A binder for this site on the DUF190 domain-containing protein of Aciditerrimonas ferrireducens has two kinds of chemistry to reconcile. Helices and neighbouring loops present nonpolar side chains that are best kept from water, mixed with carboxylates that are costly to take out of it.

The target sequence: MATAVERRGGECERARRLVVYATEEDRVGKEPLWSWLVEQARELGLAGATVWRGVDGLGRSGRLRSDRFPDADDGFPMVVEVVDAAERIGRLLEELVAVEPDVLATLEEVDLYRPEAPSHPLDESGDH

The starting antibody Fv: VH: QVQLQQSDAELVKPGASVKISCKASGYIFTNMEMHWAKQKPEQGLEWIGYIDPDDGETKYNEKFKGKATLTADKSSSTAYMQLNSLTSEDSAVYFCKRQGFSHWGQGTTLTVSS VL: DIQMTQSPASLSVSVGETVTITCRASENINNGLAWYQQKQGKSPQLLVYAANILADGVPSRFSGSGSGTQYSLKINSLQSEDFGSYYCQHYSKTPFTFGGGTRLEIK

In silico complex, binder last:
């Protein structure tokens, strides 16, 4: 942490990390939950979301999910990670719980290292 | 800026029907259920049911089956609740609420008066 | 149907006091519980969801706790703007019933 902060006048800012553990078959209406969540993050002005497709896992049902057995009932594990300001993560989590009250997710307070000041037109406001 | 705009207060006679509207904006109407609740001052809040605007699926609190009918119009992004065979027990404020916790309509006061 | 028993029904307290409101569910609701505040003539406003997650913008003097069938809302150092009505609601399975409410009044 300290050594990374020193670069380019380095800055660390408090942020919140949301990690959502879902599957390919989790849905919000007709849309996959992971896809819906990425779209909600965009609509709420979050800077981004990262989606990983798992190759193996064990879910709440106890069923094995594996790339080797792609026809499992729930499909592959899908993990969505979002790091942003606490208030935006809070709004996203509220929307997520509204559509998936049993969702498995973790929240963590983190220091977000930025090697240079943000100059990209999209920021925490989401405006151009 | 999710907004739910409900229709105006109604004054009706016993035995009539009324249809309360809830016009949604600021989100994709078909992505979220629309819920309804009844509030009487002395009895608090009661959950009535919901409609999924995408396919018209409804779920009702058994207490309100036959009393309330929920519909939605995708083209106008408007949910409706019809209340039938009105009695004084139906006098209340009725709220629509988007699926979740934070987006409530302003309420529609229904007065059933002989 | 899951029954929600909220207590007390009313409470008369002074600014600065600490208040605890409880909700008991007739079966396990797995933290599927929200707390709302309602001012007279207004729509309910979310305070807490998932039993213990504070909604954005809600003062930290509010906190939710509990698990299984027993849940509480605590208000530390009550402020004048905190008077009004409070409701719990579960969202575990339909019907999503509310508690009977708690009216919080100035002593």
């Amino acid at each position: 942490m300290a050594t990374a902060v020193e670069r380019r006048g380095g800055e660390c800012e408090r942020a919140r990390r949301l990690v959502v553990y879902a599957t390919e078959e989790d849905r919000v209406g007709k849309e996959p939950l992971w896809s819906w969540l990425v779209e909600q993050a965009r609509e709420l002005g979050l800077a981004g979301a990262t989606v990983w497709r798992g190759v193996d896992g064990l879910g709440r049902s106890g069923r094995l999910r594996s790339d080797r057995f792609p026809d499992a009932d729930d499909g592959f594990p899908m993990v969505v990670e979002v790091v942003d300001a606490a208030e935006r993560i809070g709004r996203l989590l509220e929307e997520l719980v509204a559509v998936e009250p049993d969702v498995l997710a973790t929240l963590e307070e983190v220091d977000l290292y930025r090697p240079e000041a943000p100059s990209h037109p999209l920021d925490e406001s989401g405006d151009h | 800026q999710v907004q739910l705009q409900q229709s105006d207060a109604e004054l009706v006679k016993p035995g009539a029907s009324v249809k309360i509207s809830c016009k949604a904006s600021g989100y994709i109407f078909t992505n979220m259920e629309m819920h309804w609740a009844k509030q009487k001052p002395e009895q608090g809040l009661e959950w009535i049911g919901y409609i999924d605007p995408d396919d018209g699926e409804t779920k009702y609190n058994e207490k309100f089956k036959g009393k309330a009918t929920l519909t939605a119009d995708k083209s106008s992004s408007t949910a409706y609740m019809q209340l039938n065979s009105l009695t004084s027990e139906d006098s209340a404020v009725y709220f629509c609420k988007r699926q979740g916790f934070s987006h409530w309509g302003q309420g529609t006061t229904l007065t059933v008066s002989s | 149907d899951i029954q929600m028993t909220q207590s007390p029904a009313s409470l008369s307290v002074s600014v600065g006091e600490t208040v605890t409101i409880t909700c008991r569910a007739s079966e396990n609701i797995n933290n599927g519980l929200a707390w709302y505040q309602q001012k007279q003539g207004k729509s309910p406003q979310l305070l807490v969801y998932a039993a213990n997650i504070l909604a954005d913008g809600v003062p930290s003097r509010f906190s939710g706790s509990g698990s299984g069938t027993q849940y509480s809302l605590k208000i530390n150092s009550l402020q004048s703007e905190d008077f009004g009505s409070y409701y719990c609601q579960h969202y575990s399975k339909t019907p999503f019933t509310f508690g009977g409410g708690t009216r919080l009044e100035i002593k």

Binder residues are marked VH or VL, unmarked residues belong to the target, and numbering runs sequentially along each chain. All structures here, and the effect of every replacement, are computed rather than measured. Each candidate is made from the template, meaning the best design so far.

The first candidate carries VL A55->K in CDR-L2, where alanine has no steady contact with the target. Following this replacement, predicted binding is enhanced. The lysine forms a salt bridge with E94, which probably outweighs the loss of packing between VH Q99 and V99. The replacement joins the template.

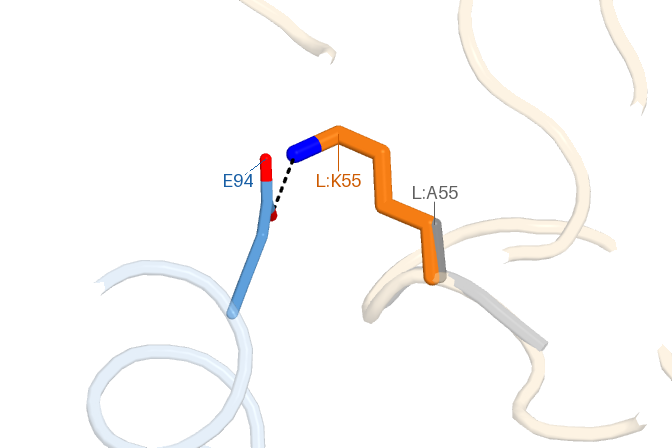
VL A55->K beside E94, with the old side chain gray, the new one orange and target residues blue. Only one of the repeated predictions is pictured each time, with dashes for its possible hydrogen bonds; the text goes by what most predictions agree on, which may be fewer bonds.

Next door, VL D56->G removes an aspartate that rests against E87 and pairs with R91. The predicted verdict is that binding worsens. Glycine keeps neither contact, and lacking a side chain it may also loosen the loop. The template retains its aspartate.

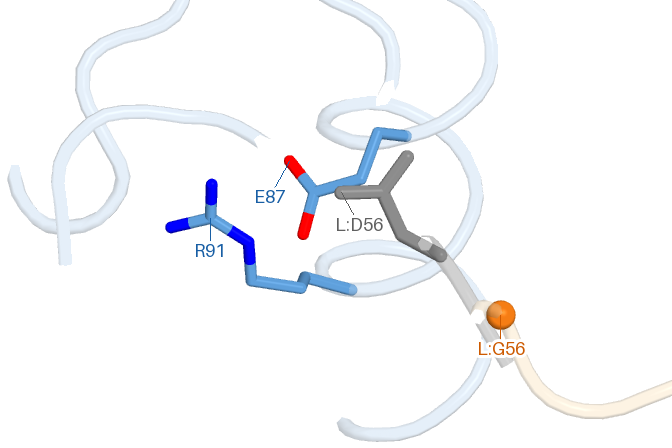
VL D56->G, with E87 and R91.

VL Y49->W and VL Y91->K are made together. The first tyrosine, in the framework, lies against L93, E94 and V97 and hydrogen-bonds to the E94 backbone; the second, in CDR-L3, touches P101. With both replacements in place, the binder is expected to bind far worse. The complex cannot be modelled reliably, so no contacts reveal which change is responsible, and neither is kept.

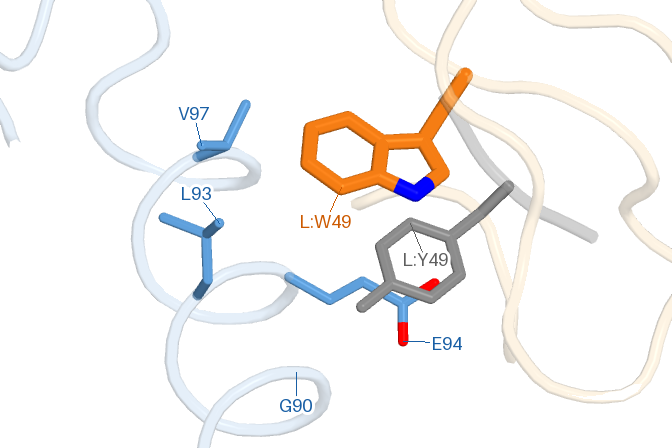
VL Y49->W, with G90, L93, E94 and V97.

VL Y91->F takes only the hydroxyl from the tyrosine touching P101. The modelled interface is about as stable as before. Phenylalanine makes no lasting target contact, suggesting that neither the hydroxyl nor this touch on P101 contributes much. The template is unchanged.

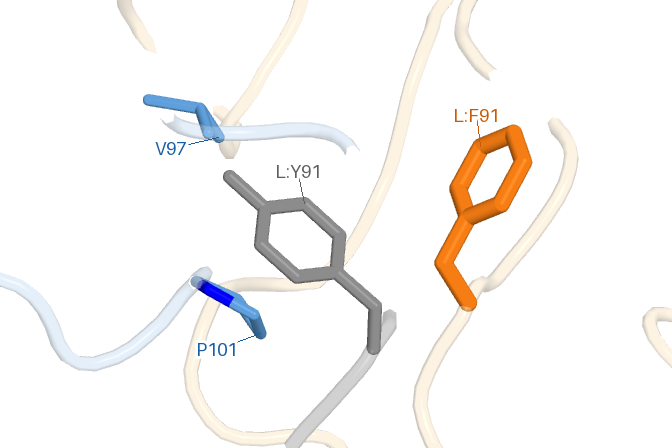
VL Y91->F, with V97 and P101.

In CDR-H3, VH S102->E replaces a serine that hydrogen-bonds to E94. Relative to the template, this makes the predicted interaction far weaker, and the serine stays. No dependable bound arrangement emerges, but a longer, negative side chain would plausibly crowd and repel E94.

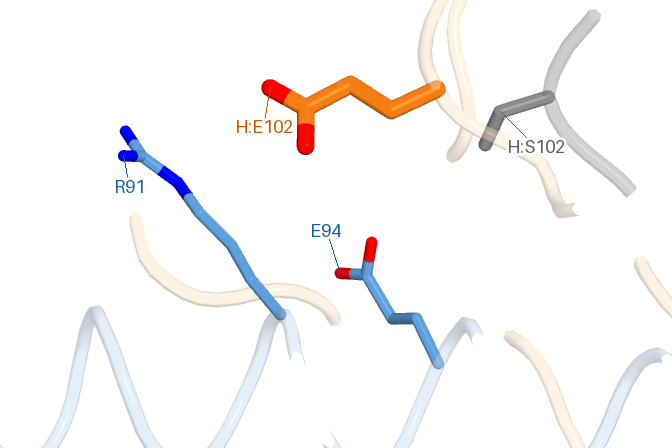
VH S102->E, with R91 and E94.

VH M32->I exchanges a CDR-H1 methionine that leans on V99. Following the replacement, computed binding is reduced, so methionine remains. Isoleucine still touches V99, and the contacts alone do not explain the loss. A branched side chain may fit less comfortably than a flexible, unbranched one.

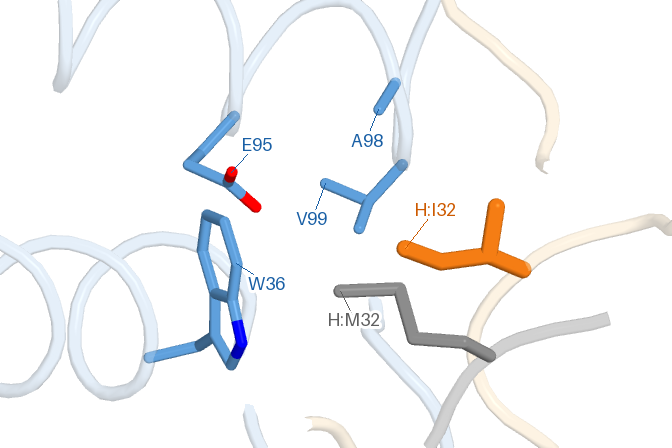
VH M32->I, with W36, E95, A98 and V99.

VH F101->R puts arginine in place of the CDR-H3 ring that covers V97 and A98. The verdict is a large drop in predicted binding, with no trustworthy placement on the target. A charged group is probably a poor cover for these nonpolar residues, however acidic their surroundings. The template keeps phenylalanine.

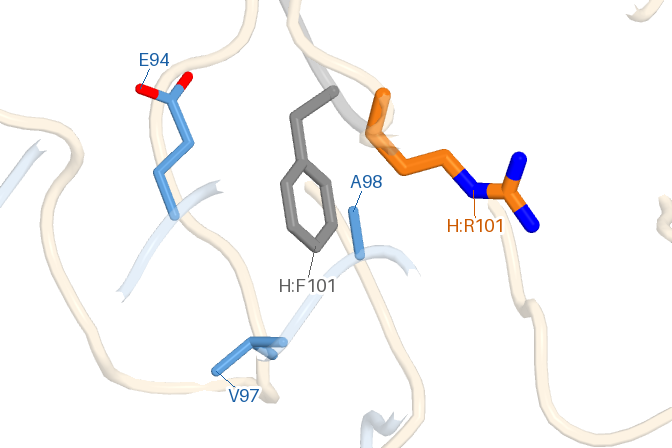
VH F101->R, with E94, V97 and A98.

VH M32->L returns to the methionine against V99. With leucine in place, the binder is predicted to bind much worse, and the candidate is set aside. Its geometry is too uncertain to supply contacts. Since leucine and isoleucine are both nonpolar and both branched, shape seems to matter here beyond hydrophobicity.

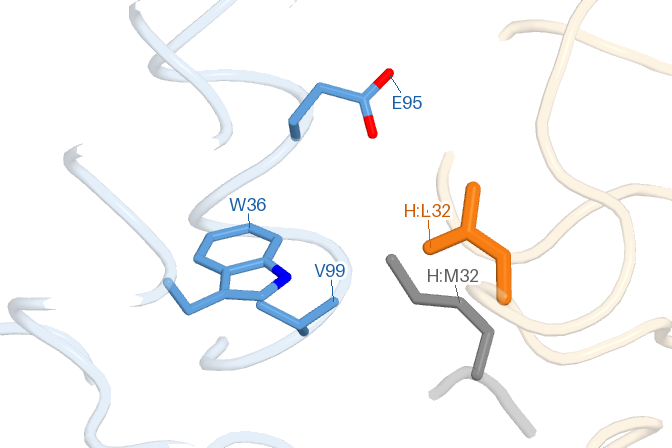
VH M32->L, with W36, E95 and V99.

VH N31->R changes a CDR-H1 asparagine that has no consistent target partner. The resulting interface is predicted to be far more stable. Arginine forms a salt bridge with E31, hydrogen-bonds to Q40 and the W36 backbone, and lies along W36 and E39. Nearby, VH I28 now meets E43 and VH M32 meets W36 and E95, while VL I53 leaves L93. Arginine's reach and its several hydrogen-bond donors probably anchor the whole loop to this acidic patch. This candidate becomes the template.

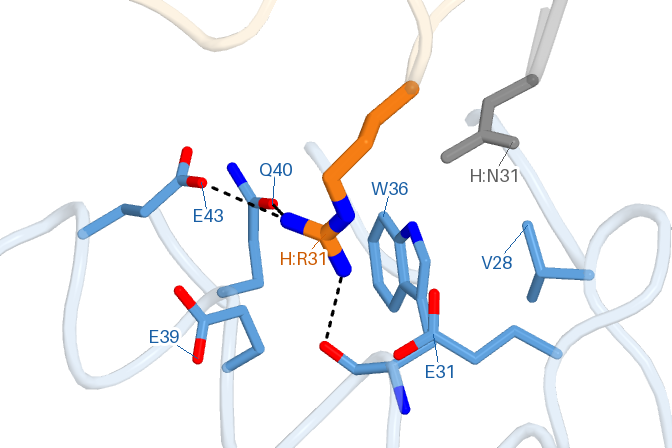
VH N31->R, with V28, E31, W36, E39, Q40 and E43.

The next candidate combines VH I28->T, at the isoleucine resting on E43, with VL G32->K, at a CDR-L1 glycine without a steady contact. Relative to the template, the pair makes the computed interaction stronger. Threonine hydrogen-bonds to E43, and lysine lies against P101 and pairs with D102, although a salt bridge from VH D55 to K30 disappears. Each new side chain offers a carboxylate a suitable partner, so either or both could account for the gain. Both are carried forward.

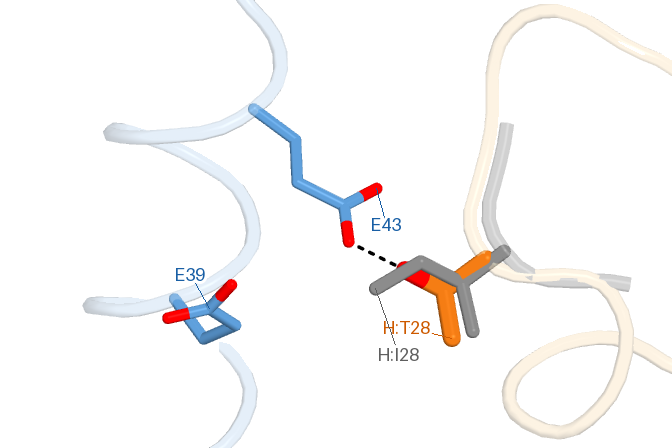
VH I28->T, with E39 and E43.

VH T28->N and VH F101->L alter the threonine bonded to E43 and the ring now touching E94, V97 and A98. Following these replacements, predicted binding is greatly reduced, and both are dropped. Without a reliable model of the complex, a disturbed hydrogen bond cannot be told apart from lost ring packing.

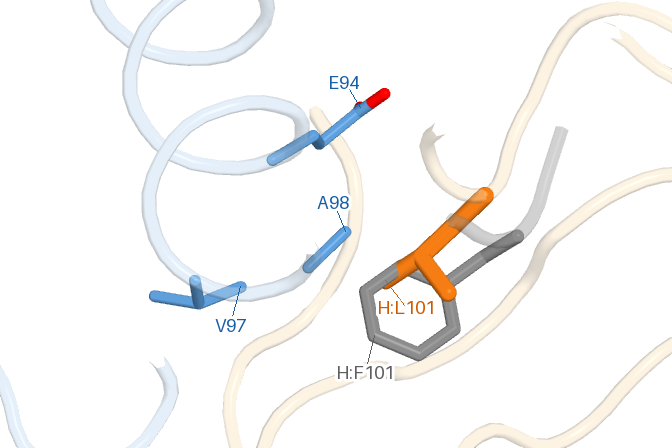
VH F101->L, with E94, V97 and A98.

VH Y27->V comes with VH T28->D; the tyrosine only grazes E43, while the threonine hydrogen-bonds to it. The computed verdict is worsened binding. Valine still grazes E43, and aspartate bonds to it through the binder's backbone but brings a negative charge close. Also lost are the template's VH R31 salt bridge to E43 and the contacts of VH Q99 with V99 and VL D56 with E87. Repulsion is a likely cause, though valine may contribute. Neither change is adopted.

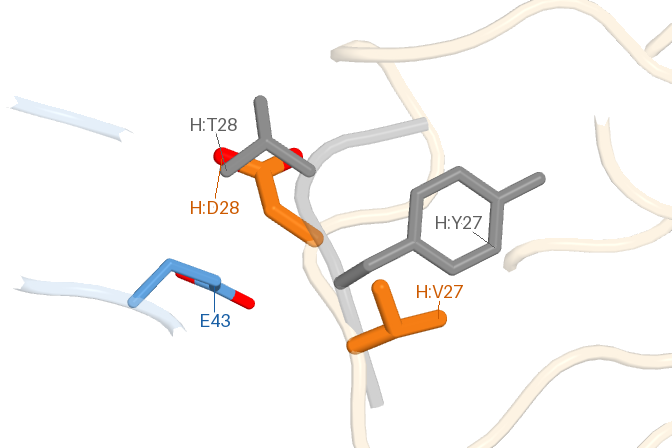
VH Y27->V and VH T28->D, with E43.

VH R98->Y replaces the CDR-H3 arginine that forms a salt bridge with E95. With tyrosine in place, the binder is expected to bind worse. Tyrosine touches E95 and hydrogen-bonds to it, VH S102 gains a backbone hydrogen bond to E94, and VL D56 leaves E87. Neutral contacts apparently fail to make up for the charge pair, and arginine stays.

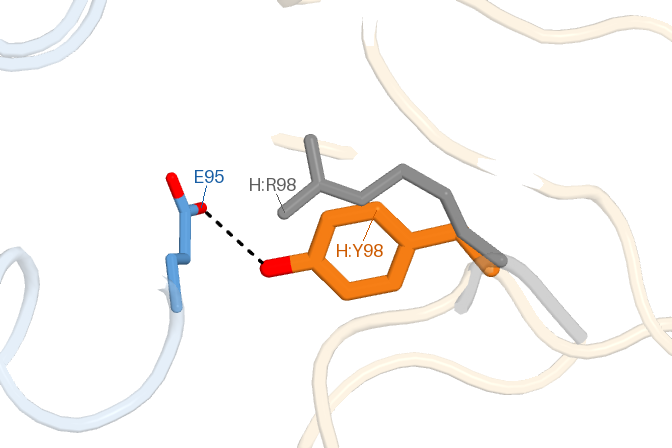
VH R98->Y, with E95.

VL Y49->W now appears alone, at the tyrosine that contacts E94 and V97 and bonds to the E94 backbone. The modelled interface is less stable. Tryptophan touches L93, E94 and V97, but the hydrogen bond is gone and VL L46 loses E94. The bulkier ring probably cannot reproduce the hydroxyl's geometry, so the template keeps tyrosine.

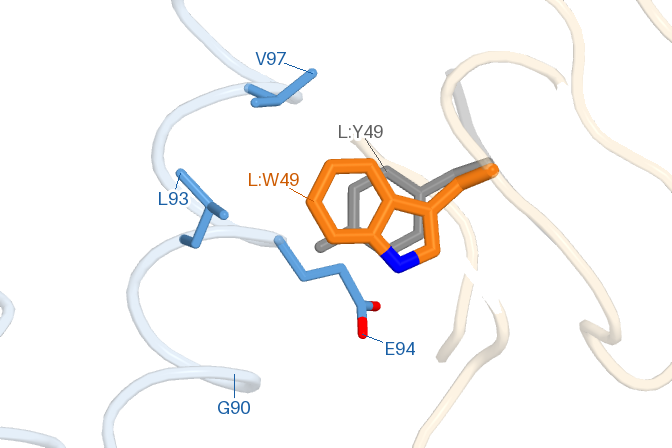
VL Y49->W, with G90, L93, E94 and V97.

VH M32->H and VH F101->Y change the methionine against W36 and E95 and the phenylalanine against E94, V97 and A98. Relative to the template, they make the predicted interaction weaker. Histidine trades methionine's packing for a hydrogen bond to Q40, while tyrosine holds E94 and A98 but loses V97. Added polarity may cost nonpolar contact at either position, and neither replacement is retained.

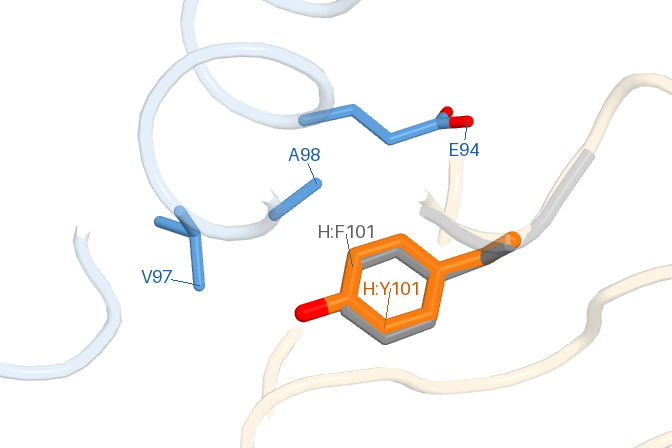
VH F101->Y, with E94, V97 and A98.

VL D56->N neutralizes the aspartate that sits against E87. Following the replacement, predicted binding is essentially unaltered. Asparagine hydrogen-bonds to the E87 backbone. Taken with the glycine candidate, this suggests that having a side chain here matters more than its charge. The template stays as it is.

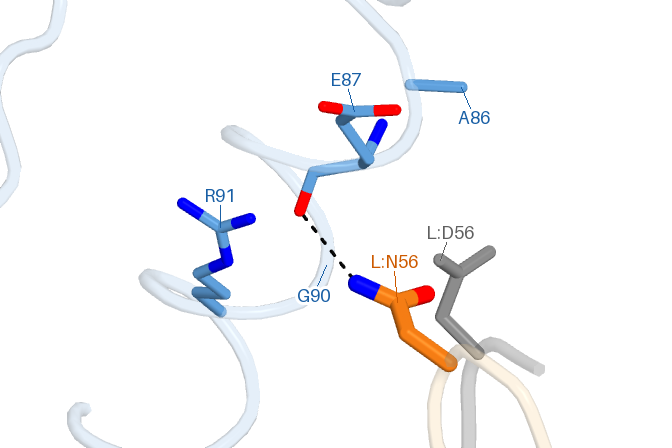
VL D56->N, with A86, E87, G90 and R91.

VH F101->L, on its own, replaces the ring over E94, V97 and A98. The verdict is that predicted binding worsens sharply, and phenylalanine remains. Leucine reaches only A98, and VH M32 loses E95. The smaller side chain seems unable to span the patch, which could be enough to explain the earlier result alongside VH T28->N.

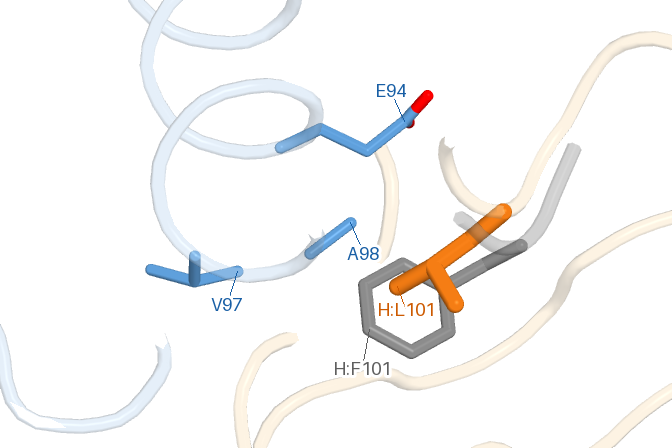
VH F101->L, with E94, V97 and A98.

The best design overall carries VL A55->K, VH N31->R, VH I28->T and VL G32->K. It is predicted to bind far better than the start, and its interface is modelled with confidence.

Its sequence: VH: QVQLQQSDAELVKPGASVKISCKASGYTFTRMEMHWAKQKPEQGLEWIGYIDPDDGETKYNEKFKGKATLTADKSSSTAYMQLNSLTSEDSAVYFCKRQGFSHWGQGTTLTVSS VL: DIQMTQSPASLSVSVGETVTITCRASENINNKLAWYQQKQGKSPQLLVYAANILKDGVPSRFSGSGSGTQYSLKINSLQSEDFGSYYCQHYSKTPFTFGGGTRLEIK

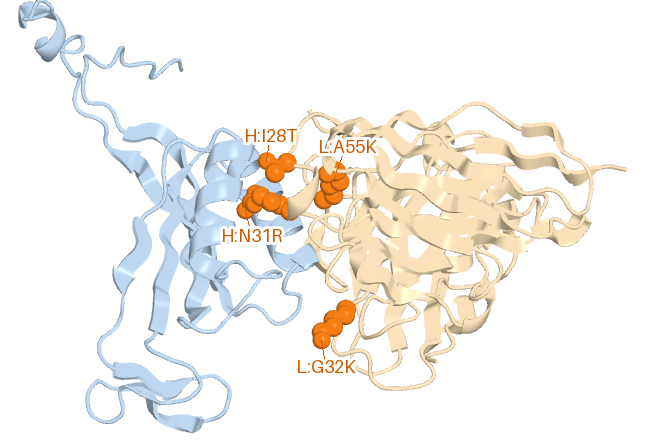
The whole final complex, target pale blue and binder pale orange, with side chains that differ from the start as orange spheres.

For this target, the predictions favor aromatic packing surrounded by partners for the carboxylates. Phenylalanine at VH 101 covers V97 and A98, tyrosine at VL 49 adds packing and a bond to the E94 backbone, and flexible methionine at VH 32 fits against W36 and E95. Around them, long positive side chains are favored: VH R31 for E31 and E43, VH R98 for E95, and VL K55 for E94, which also accepts a hydrogen bond from the small VH S102. VL K32 by D102 and VH T28 by E43 are supported only as a pair. There is some latitude at VL 56, which tolerates asparagine, and VL 91, which tolerates phenylalanine.

The predictions disfavor an acidic side chain at VH 102 and probably at VH 28, branched ones at VH 32, leucine or arginine at VH 101, tyrosine at VH 98, tryptophan at VL 49 and glycine at VL 56. Positive charge is expected to help where it reaches a carboxylate while leaving the nonpolar packing intact.